# Nanobody mutations at an acylphosphatase interface

The target was an acylphosphatase from Bacillota.

Target sequence: MNFFKKFQTKYPKNPISATTEPLPIGDEVRMHYRFTGLVQGVGFRVEMWRRAMNMKLTGWVKNNFDGSVDAELQGPRQRIEKLIQQMHEIPRIHIETMDCQEIPLQEESEFELLNY

Starting nanobody (VHH), numbered sequentially along the chain: DVQLVESGGGLVQAGGSLRLSCAASGFTFSSSFMYWGRQAPGKGREWVSGITPSGAITAYASSVKGRFTISRDNAKNTLYLQMNNLKPEDTALYYCVKANRFSSGRSDFDDASDYWGQGTQVTVSS

The two are predicted to dock like this:
Amino acid sequence: MNFFKKFQTKYPKNPISATTEPLPIGDEVRMHYRFTGLVQGVGFRVEMWRRAMNMKLTGWVKNNFDGSVDAELQGPRQRIEKLIQQMHEIPRIHIETMDCQEIPLQEESEFELLNY
Amino acid sequence: DVQLVESGGGLVQAGGSLRLSCAASGFTFSSSFMYWGRQAPGKGREWVSGITPSGAITAYASSVKGRFTISRDNAKNTLYLQMNNLKPEDTALYYCVKANRFSSGRSDFDDASDYWGQGTQVTVSS
Repeated sequence: MNFFKKFQTKYPKNPISATTEPLPIGDEVRMHYRFTGLVQGVGFRVEMWRRAMNMKLTGWVKNNFDGSVDAELQGPRQRIEKLIQQMHEIPRIHIETMDCQEIPLQEESEFELLNY
Repeated sequence: DVQLVESGGGLVQAGGSLRLSCAASGFTFSSSFMYWGRQAPGKGREWVSGITPSGAITAYASSVKGRFTISRDNAKNTLYLQMNNLKPEDTALYYCVKANRFSSGRSDFDDASDYWGQGTQVTVSS
């Protein structure tokens, strides 16, 4: 039986240089996002992973076959929205649409880069 | 009970400005997605602008982008729409909407789970 996760890629667990600003604090939420536009082949997943690690968020990000990107992010709401705002500001990434909604929390310890 | 009370509408000449407000109660405003919608005479409801719970991400219909600014004050449970350079085609009943999701496109605007206020009339004369 083949595992469906055979294309998962994990980055080192050491976070990229911490910001000097305090991380927002709050109760955890989990959010699902779908992005369309110029979002594949432009480093979207890596840029999200780096920010998620720095902000101590968990979840995953995945390219879809239709060219969109799905992601789930878990942690304090203000950190999640700050990360998403930062993704919109990356010049090589052009998000045309974003859909999001709150989903149930999950038990997890890391942020994963998922392949197709 | 969810309550959404819009205000700030009125009659204004083309090129003018108005600021709409929406006082929200009966739910945790700071955790909610919010929209402004409008309905012009003889037309269906139109999504105007949306905002995420923290206010960090906003989106606009192409017809108002660059002229309208959505914002929120979570300490006051209030949603705002600053409308500049108003045009006669902006004439509509404007609604504050509480939603369970956010979309920066126009799909899924009229979700059955959304809560709509009573609206405030904006009339733009030429």

All structures and effects on binding described here were predicted by computation, not measured.

## The CDR1 and CDR3 contacts

The first variant carried F33Q in CDR1, replacing a phenylalanine that rested against target M31 and C100. It was predicted to be strongly deleterious, and the starting sequence remained the working design. No reliable binding mode emerged, suggesting that a polar amide could not replace the ring on these nonpolar, sulfur-containing residues.

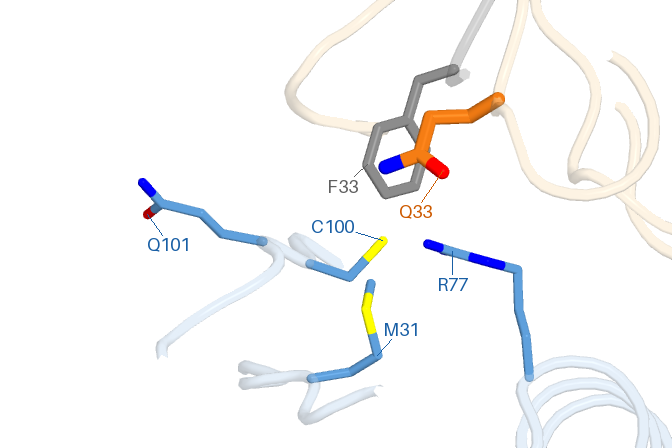
F33Q is shown with the old side chain in gray, the new one in orange, and target M31, R77, C100 and Q101 in blue. Dashes in these pictures mark polar contacts in a single prediction; the text goes by what most predictions agree on, which may be fewer bonds.

F33R exchanged the same ring, over target M31 and C100, for arginine. The calculation strongly disfavored it and could not place the nanobody with confidence. Arginine has a long aliphatic stem, but its charged tip probably suited this patch poorly.

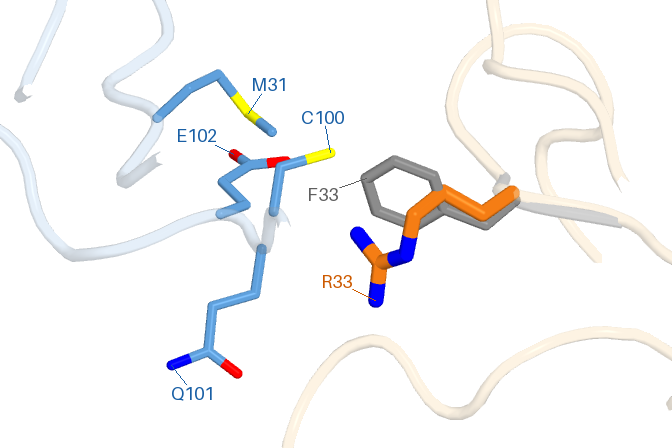
F33R is overlaid on the working design's pose, beside target M31, C100, Q101 and E102.

In CDR3, S104K replaced a serine that paired backbone to backbone with target M98 and also hydrogen-bonded to that backbone through its hydroxyl. The mutation was predicted to diminish binding greatly. The complex became uncertain, perhaps because a long, charged side chain was hard to accommodate at the strand edge.

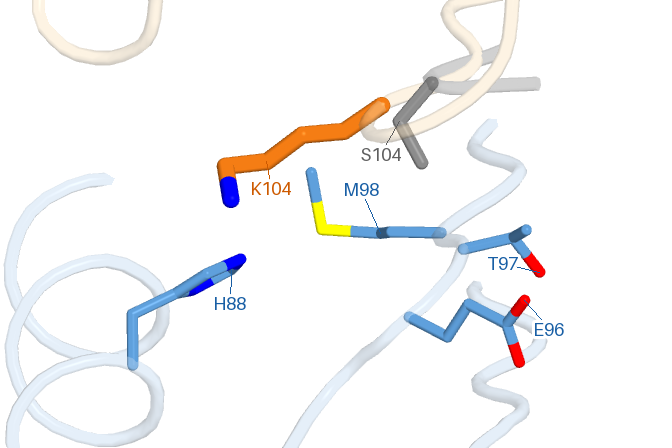
S104K is shown with target H88, E96, T97 and M98.

S31P/F102Q altered a CDR1 serine that grazed target R77 and a CDR3 phenylalanine that lay against target M98 and C100, sharing a backbone hydrogen bond with the latter. The pair was heavily disfavored by the calculation and gave no dependable pose. Lost aromatic packing or a proline-constrained CDR1 could each have been responsible.

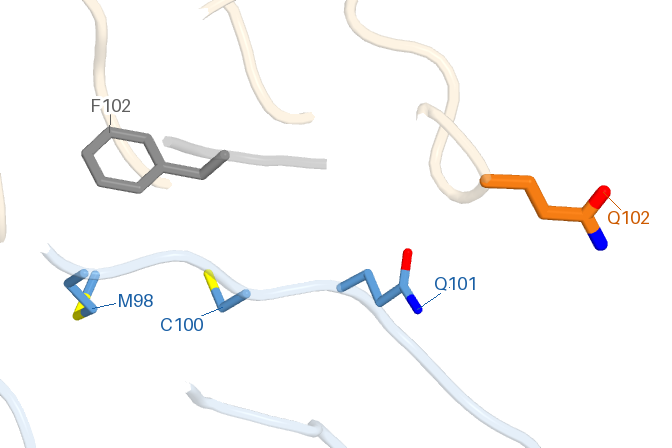
F102Q is overlaid on the working design's pose, with target M98, C100 and Q101.

S31H changed only the serine at the fringe of target R77. It was predicted to be neutral and was not retained. The histidine packed against R77 and binder R101 gained a hydrogen bond to target Q101, while binder T52 lost its hydrogen bond to target E81 and binder P53 lost contact with R77. These gains and losses may have offset one another.

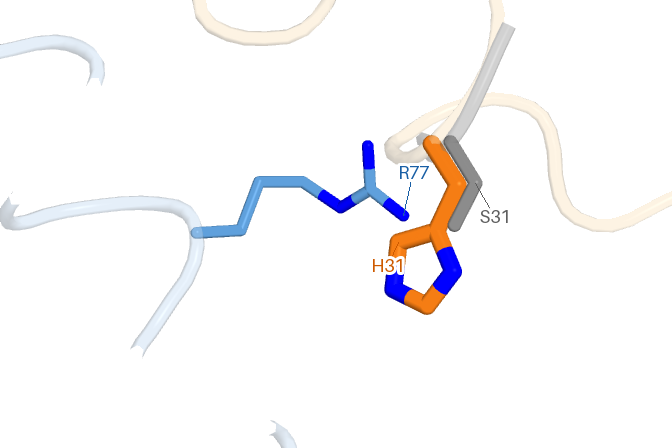
S31H is shown next to target R77.

F102V put a small, branched hydrocarbon in place of the ring covering target M98 and C100. Predicted binding fell sharply, and no convincing complex formed. Hydrophobicity alone was apparently insufficient, with valine probably lacking the reach or flat surface of phenylalanine.

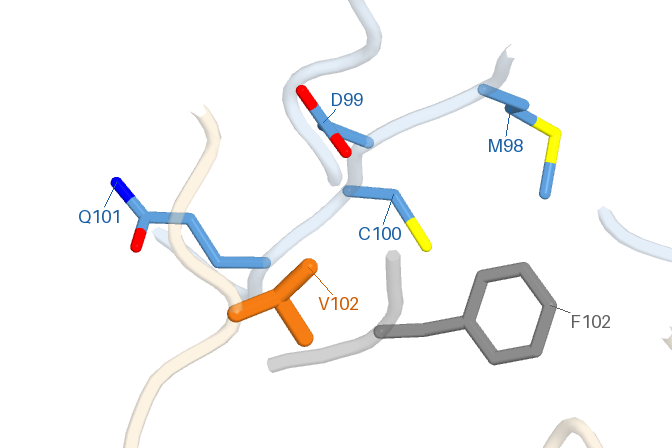
F102V is superposed on the working design's pose, near target M98, D99, C100 and Q101.

F33D introduced aspartate where the CDR1 ring met target M31 and C100. It was predicted to be highly deleterious, leaving the binding mode unresolved. With an amide and both charges now disfavored, the likeliest common cause was loss of the large nonpolar contact.

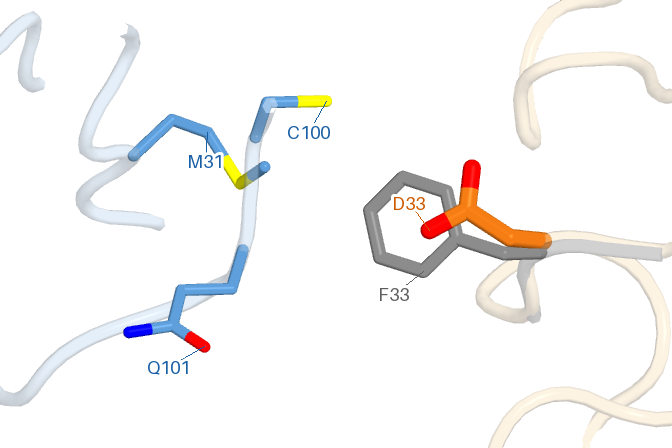
F33D is overlaid on the working design's pose, with target M31, C100 and Q101.

## CDR2 on the helix and CDR3 on the strand

T52N/P53S changed adjacent CDR2 residues facing the target helix: the threonine hydrogen-bonded to target E81, and the proline leaned on target R77. The calculation disfavored this variant. Binder S53 formed a hydrogen bond to E81, but N52 only brushed that glutamate, and binder I57 lost contact with target Q85. The new bond may not have repaid these losses, although neither mutation was tested alone.

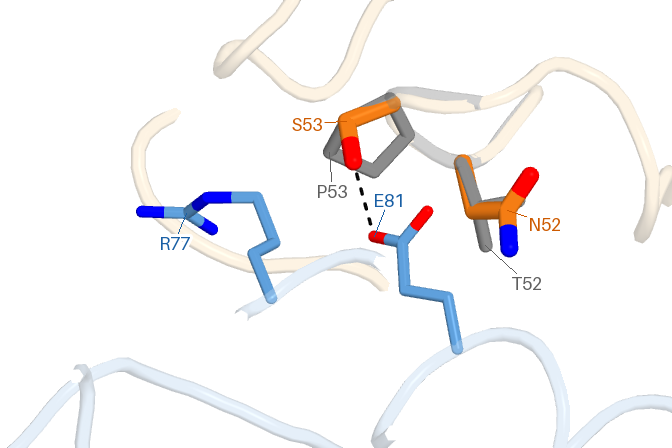
T52N/P53S is shown with target R77 and E81, the earlier binder superposed on the new pose.

S54Y replaced a CDR2 serine that lay against target E81 and hydrogen-bonded to it through both side chain and backbone. It was predicted to be beneficial and entered the working design. The tyrosine gave up the side-chain bond but kept the backbone one, and spread across target R77, Q78 and E81. Binder A56 gained a backbone hydrogen bond to E81, while binder I57 lost contact with target Q85. The ring probably helped by covering the aliphatic portions of these long polar side chains.

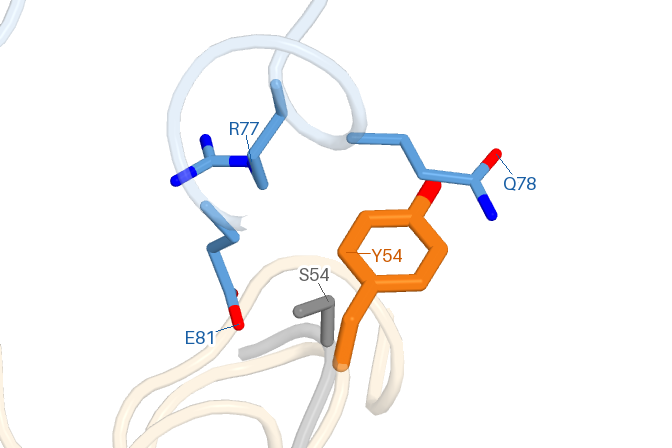
S54Y is shown with target R77, Q78 and E81.

F102N substituted a short amide for the CDR3 ring on target M98 and C100. The calculation strongly disfavored it and found no well-defined pose. As with valine, the side chain was probably too small to cover this surface, and it was polar as well.

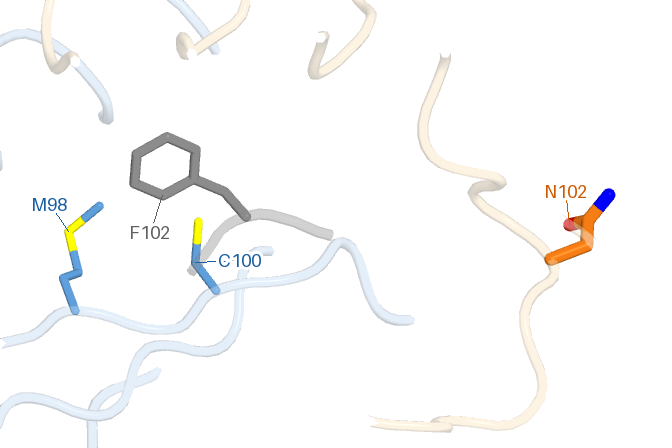
F102N is overlaid on the working design's pose, beside target M98 and C100.

I57W enlarged a CDR2 residue nestled among target I84, H88 and M98, between helix and strand. It was predicted to diminish binding severely. The nanobody could no longer be positioned reliably, plausibly because the indole was too bulky for this recess.

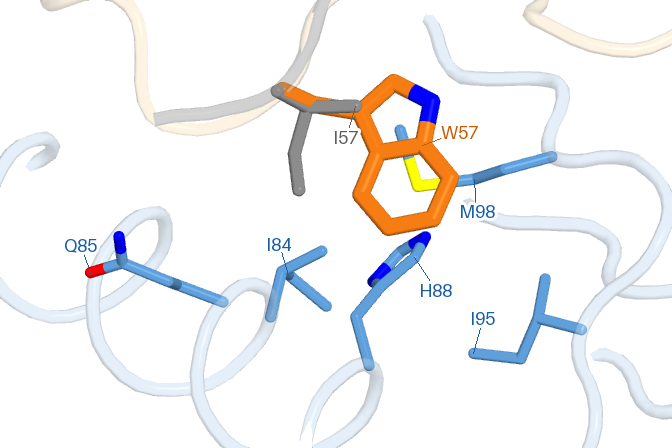
I57W is superposed on the working design's pose, among target I84, Q85, H88, I95 and M98.

A56Q/R101W combined mutations in CDR2 and CDR3. The alanine touched target E81 and Q85, with a backbone hydrogen bond to E81, and the arginine lay against target Q101. The pair was predicted to be deleterious. Binder Q56 kept the E81 bond and Q85 contact and added a hydrogen bond to the backbone of target K82, while W101 still met target Q101. However, the pose shifted: binder T52 gained packing on E81, but binder I57 and F102 lost packing on target H88 and C100, respectively. That rearrangement may explain the cost, which could not be assigned to either mutation.

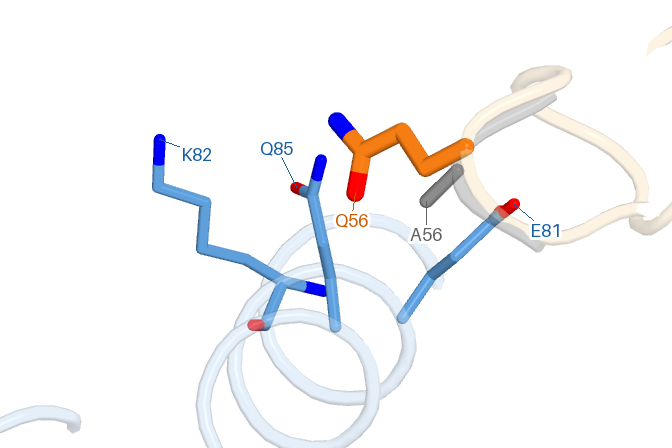
A56Q is shown with target E81, K82 and Q85, the earlier binder superposed on the new pose.

F102K placed lysine at the position that covered target M98 and C100. It was predicted to be strongly deleterious and yielded no trustworthy complex. Length evidently did not substitute for the ring, and the substitutions at this position together pointed to a need for a broad nonpolar face.

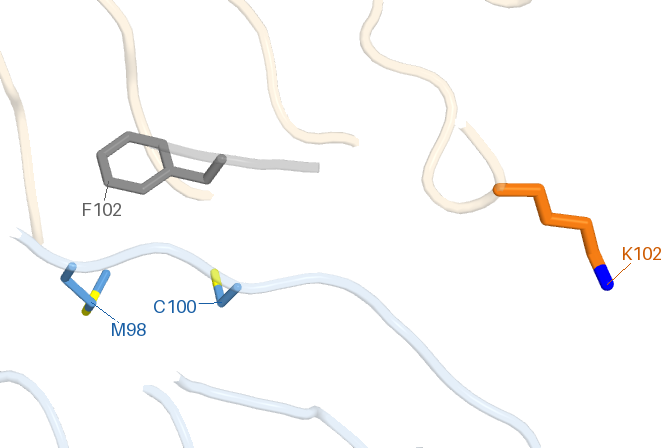
F102K is overlaid on the working design's pose, with target M98 and C100.

## The E81 face and adjoining strands

Y54F removed only the hydroxyl from the tyrosine lying across target R77, Q78 and E81. The calculation disfavored it by a wide margin, and the pose became uncertain. The contacts did not explain this result, since no hydrogen bond to the target had been seen for that hydroxyl.

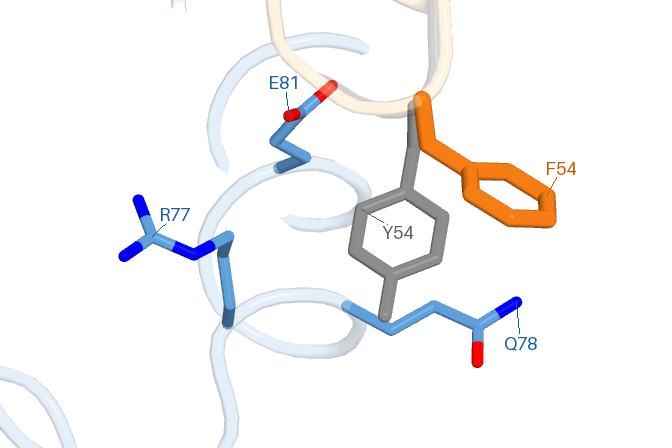
Y54F is superposed on the working design's pose, near target R77, Q78 and E81.

A56L extended the alanine that touched target E81 and Q85 and bonded to E81 through its backbone. It was predicted to boost binding and joined S54Y in the working design. Leucine preserved those contacts and reached target K82, while binder T52 gained packing against E81. The larger hydrocarbon probably buried more of the side-chain stems along the helix.

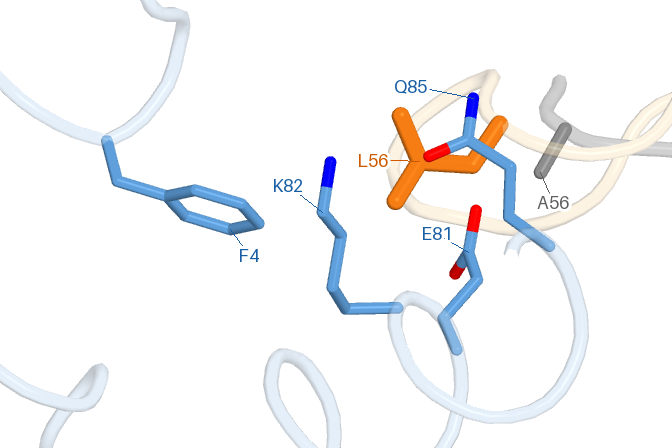
A56L is shown with target F4, E81, K82 and Q85.

P53S/S104I replaced the CDR2 proline resting on target R77 and the CDR3 serine hydrogen-bonded to the backbone of target M98. The calculation favored the pair, and both mutations were carried forward. Binder S53 made a backbone hydrogen bond to target E81, and I104 kept the backbone pairing with M98 while packing against target H88 and M98. Binder S31 also gained a backbone hydrogen bond to R77, and binder I57 regained contact with target Q85. A freer CDR2 backbone and added nonpolar contact may both have contributed. Neither mutation was isolated, and P53S had earlier been disfavored in combination with T52N.

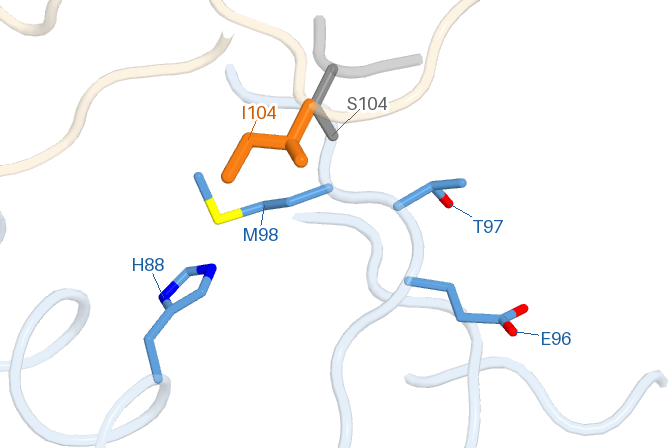
S104I is shown with target H88, E96, T97 and M98.

Y54P exchanged the tyrosine spanning target R77, Q78 and E81, whose backbone bonded to E81, for proline. Predicted binding was greatly diminished. The proline still touched R77 and E81 but lost the Q78 contact and the hydrogen bond. The backbone bonds from binder S31 to R77 and S53 to E81 also disappeared, as did the packing of binder L56 on target Q85, although binder I57 now reached E81. Proline lacks an amide hydrogen, which probably disrupted the network around this glutamate.

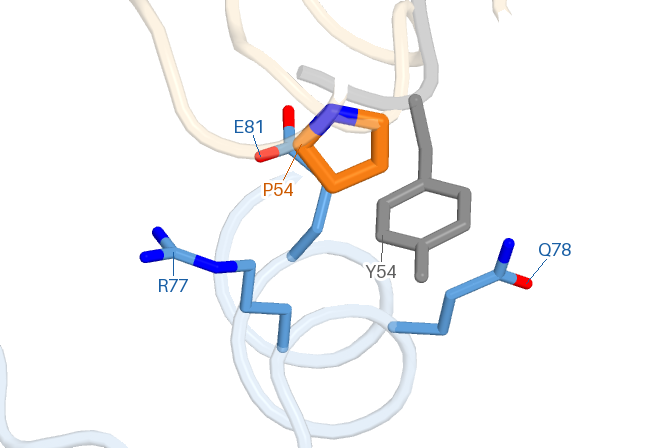
Y54P is shown with target R77, Q78 and E81.

F33T set threonine in place of the CDR1 ring on target M31 and C100. It was strongly disfavored by the calculation and was not kept. The threonine made no persistent contact with the target, presumably because it was too short to reach the patch.

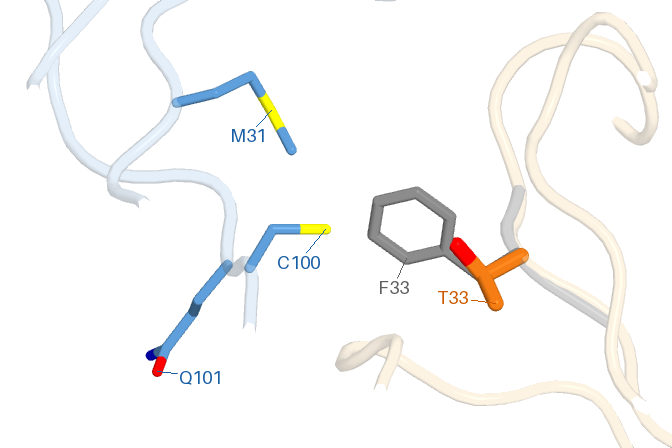
F33T is shown with target M31, C100 and Q101.

## The interface as a whole

The best design overall carried P53S/S54Y/A56L/S104I. The calculation favored it by a large margin over the starting nanobody, and its interface was predicted with confidence.

Final sequence: DVQLVESGGGLVQAGGSLRLSCAASGFTFSSSFMYWGRQAPGKGREWVSGITSYGLITAYASSVKGRFTISRDNAKNTLYLQMNNLKPEDTALYYCVKANRFSIGRSDFDDASDYWGQGTQVTVSS

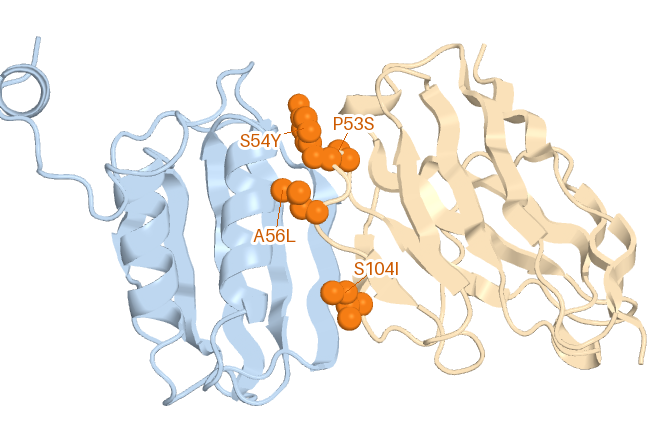
The final complex is shown with the target in pale blue, the binder in pale orange, and side chains that differ from the start as orange spheres.

On the target's strands, the predictions favored nonpolar packing combined with backbone pairing. Binder F33 covered target M31 and C100, and binder F102 covered target M98 and C100; every variant lacking either ring was strongly disfavored. The backbones of binder F102 and I104 paired with the strand, flanked by hydrogen bonds from binder R101 to target Q101 and binder S103 to target D99. At binder position 104, isoleucine was favored together with P53S, whereas lysine was strongly disfavored.

On the helix, the predictions favored a CDR2 that surrounded target E81 with hydrogen bonds from the T52 side chain and the backbones of S53, Y54 and L56. They preferred tyrosine at binder position 54, leucine at 56, and isoleucine over tryptophan at 57. The changes they argued against most were small, polar or charged replacements for the two phenylalanines, added bulk between helix and strand, and proline or even phenylalanine at position 54.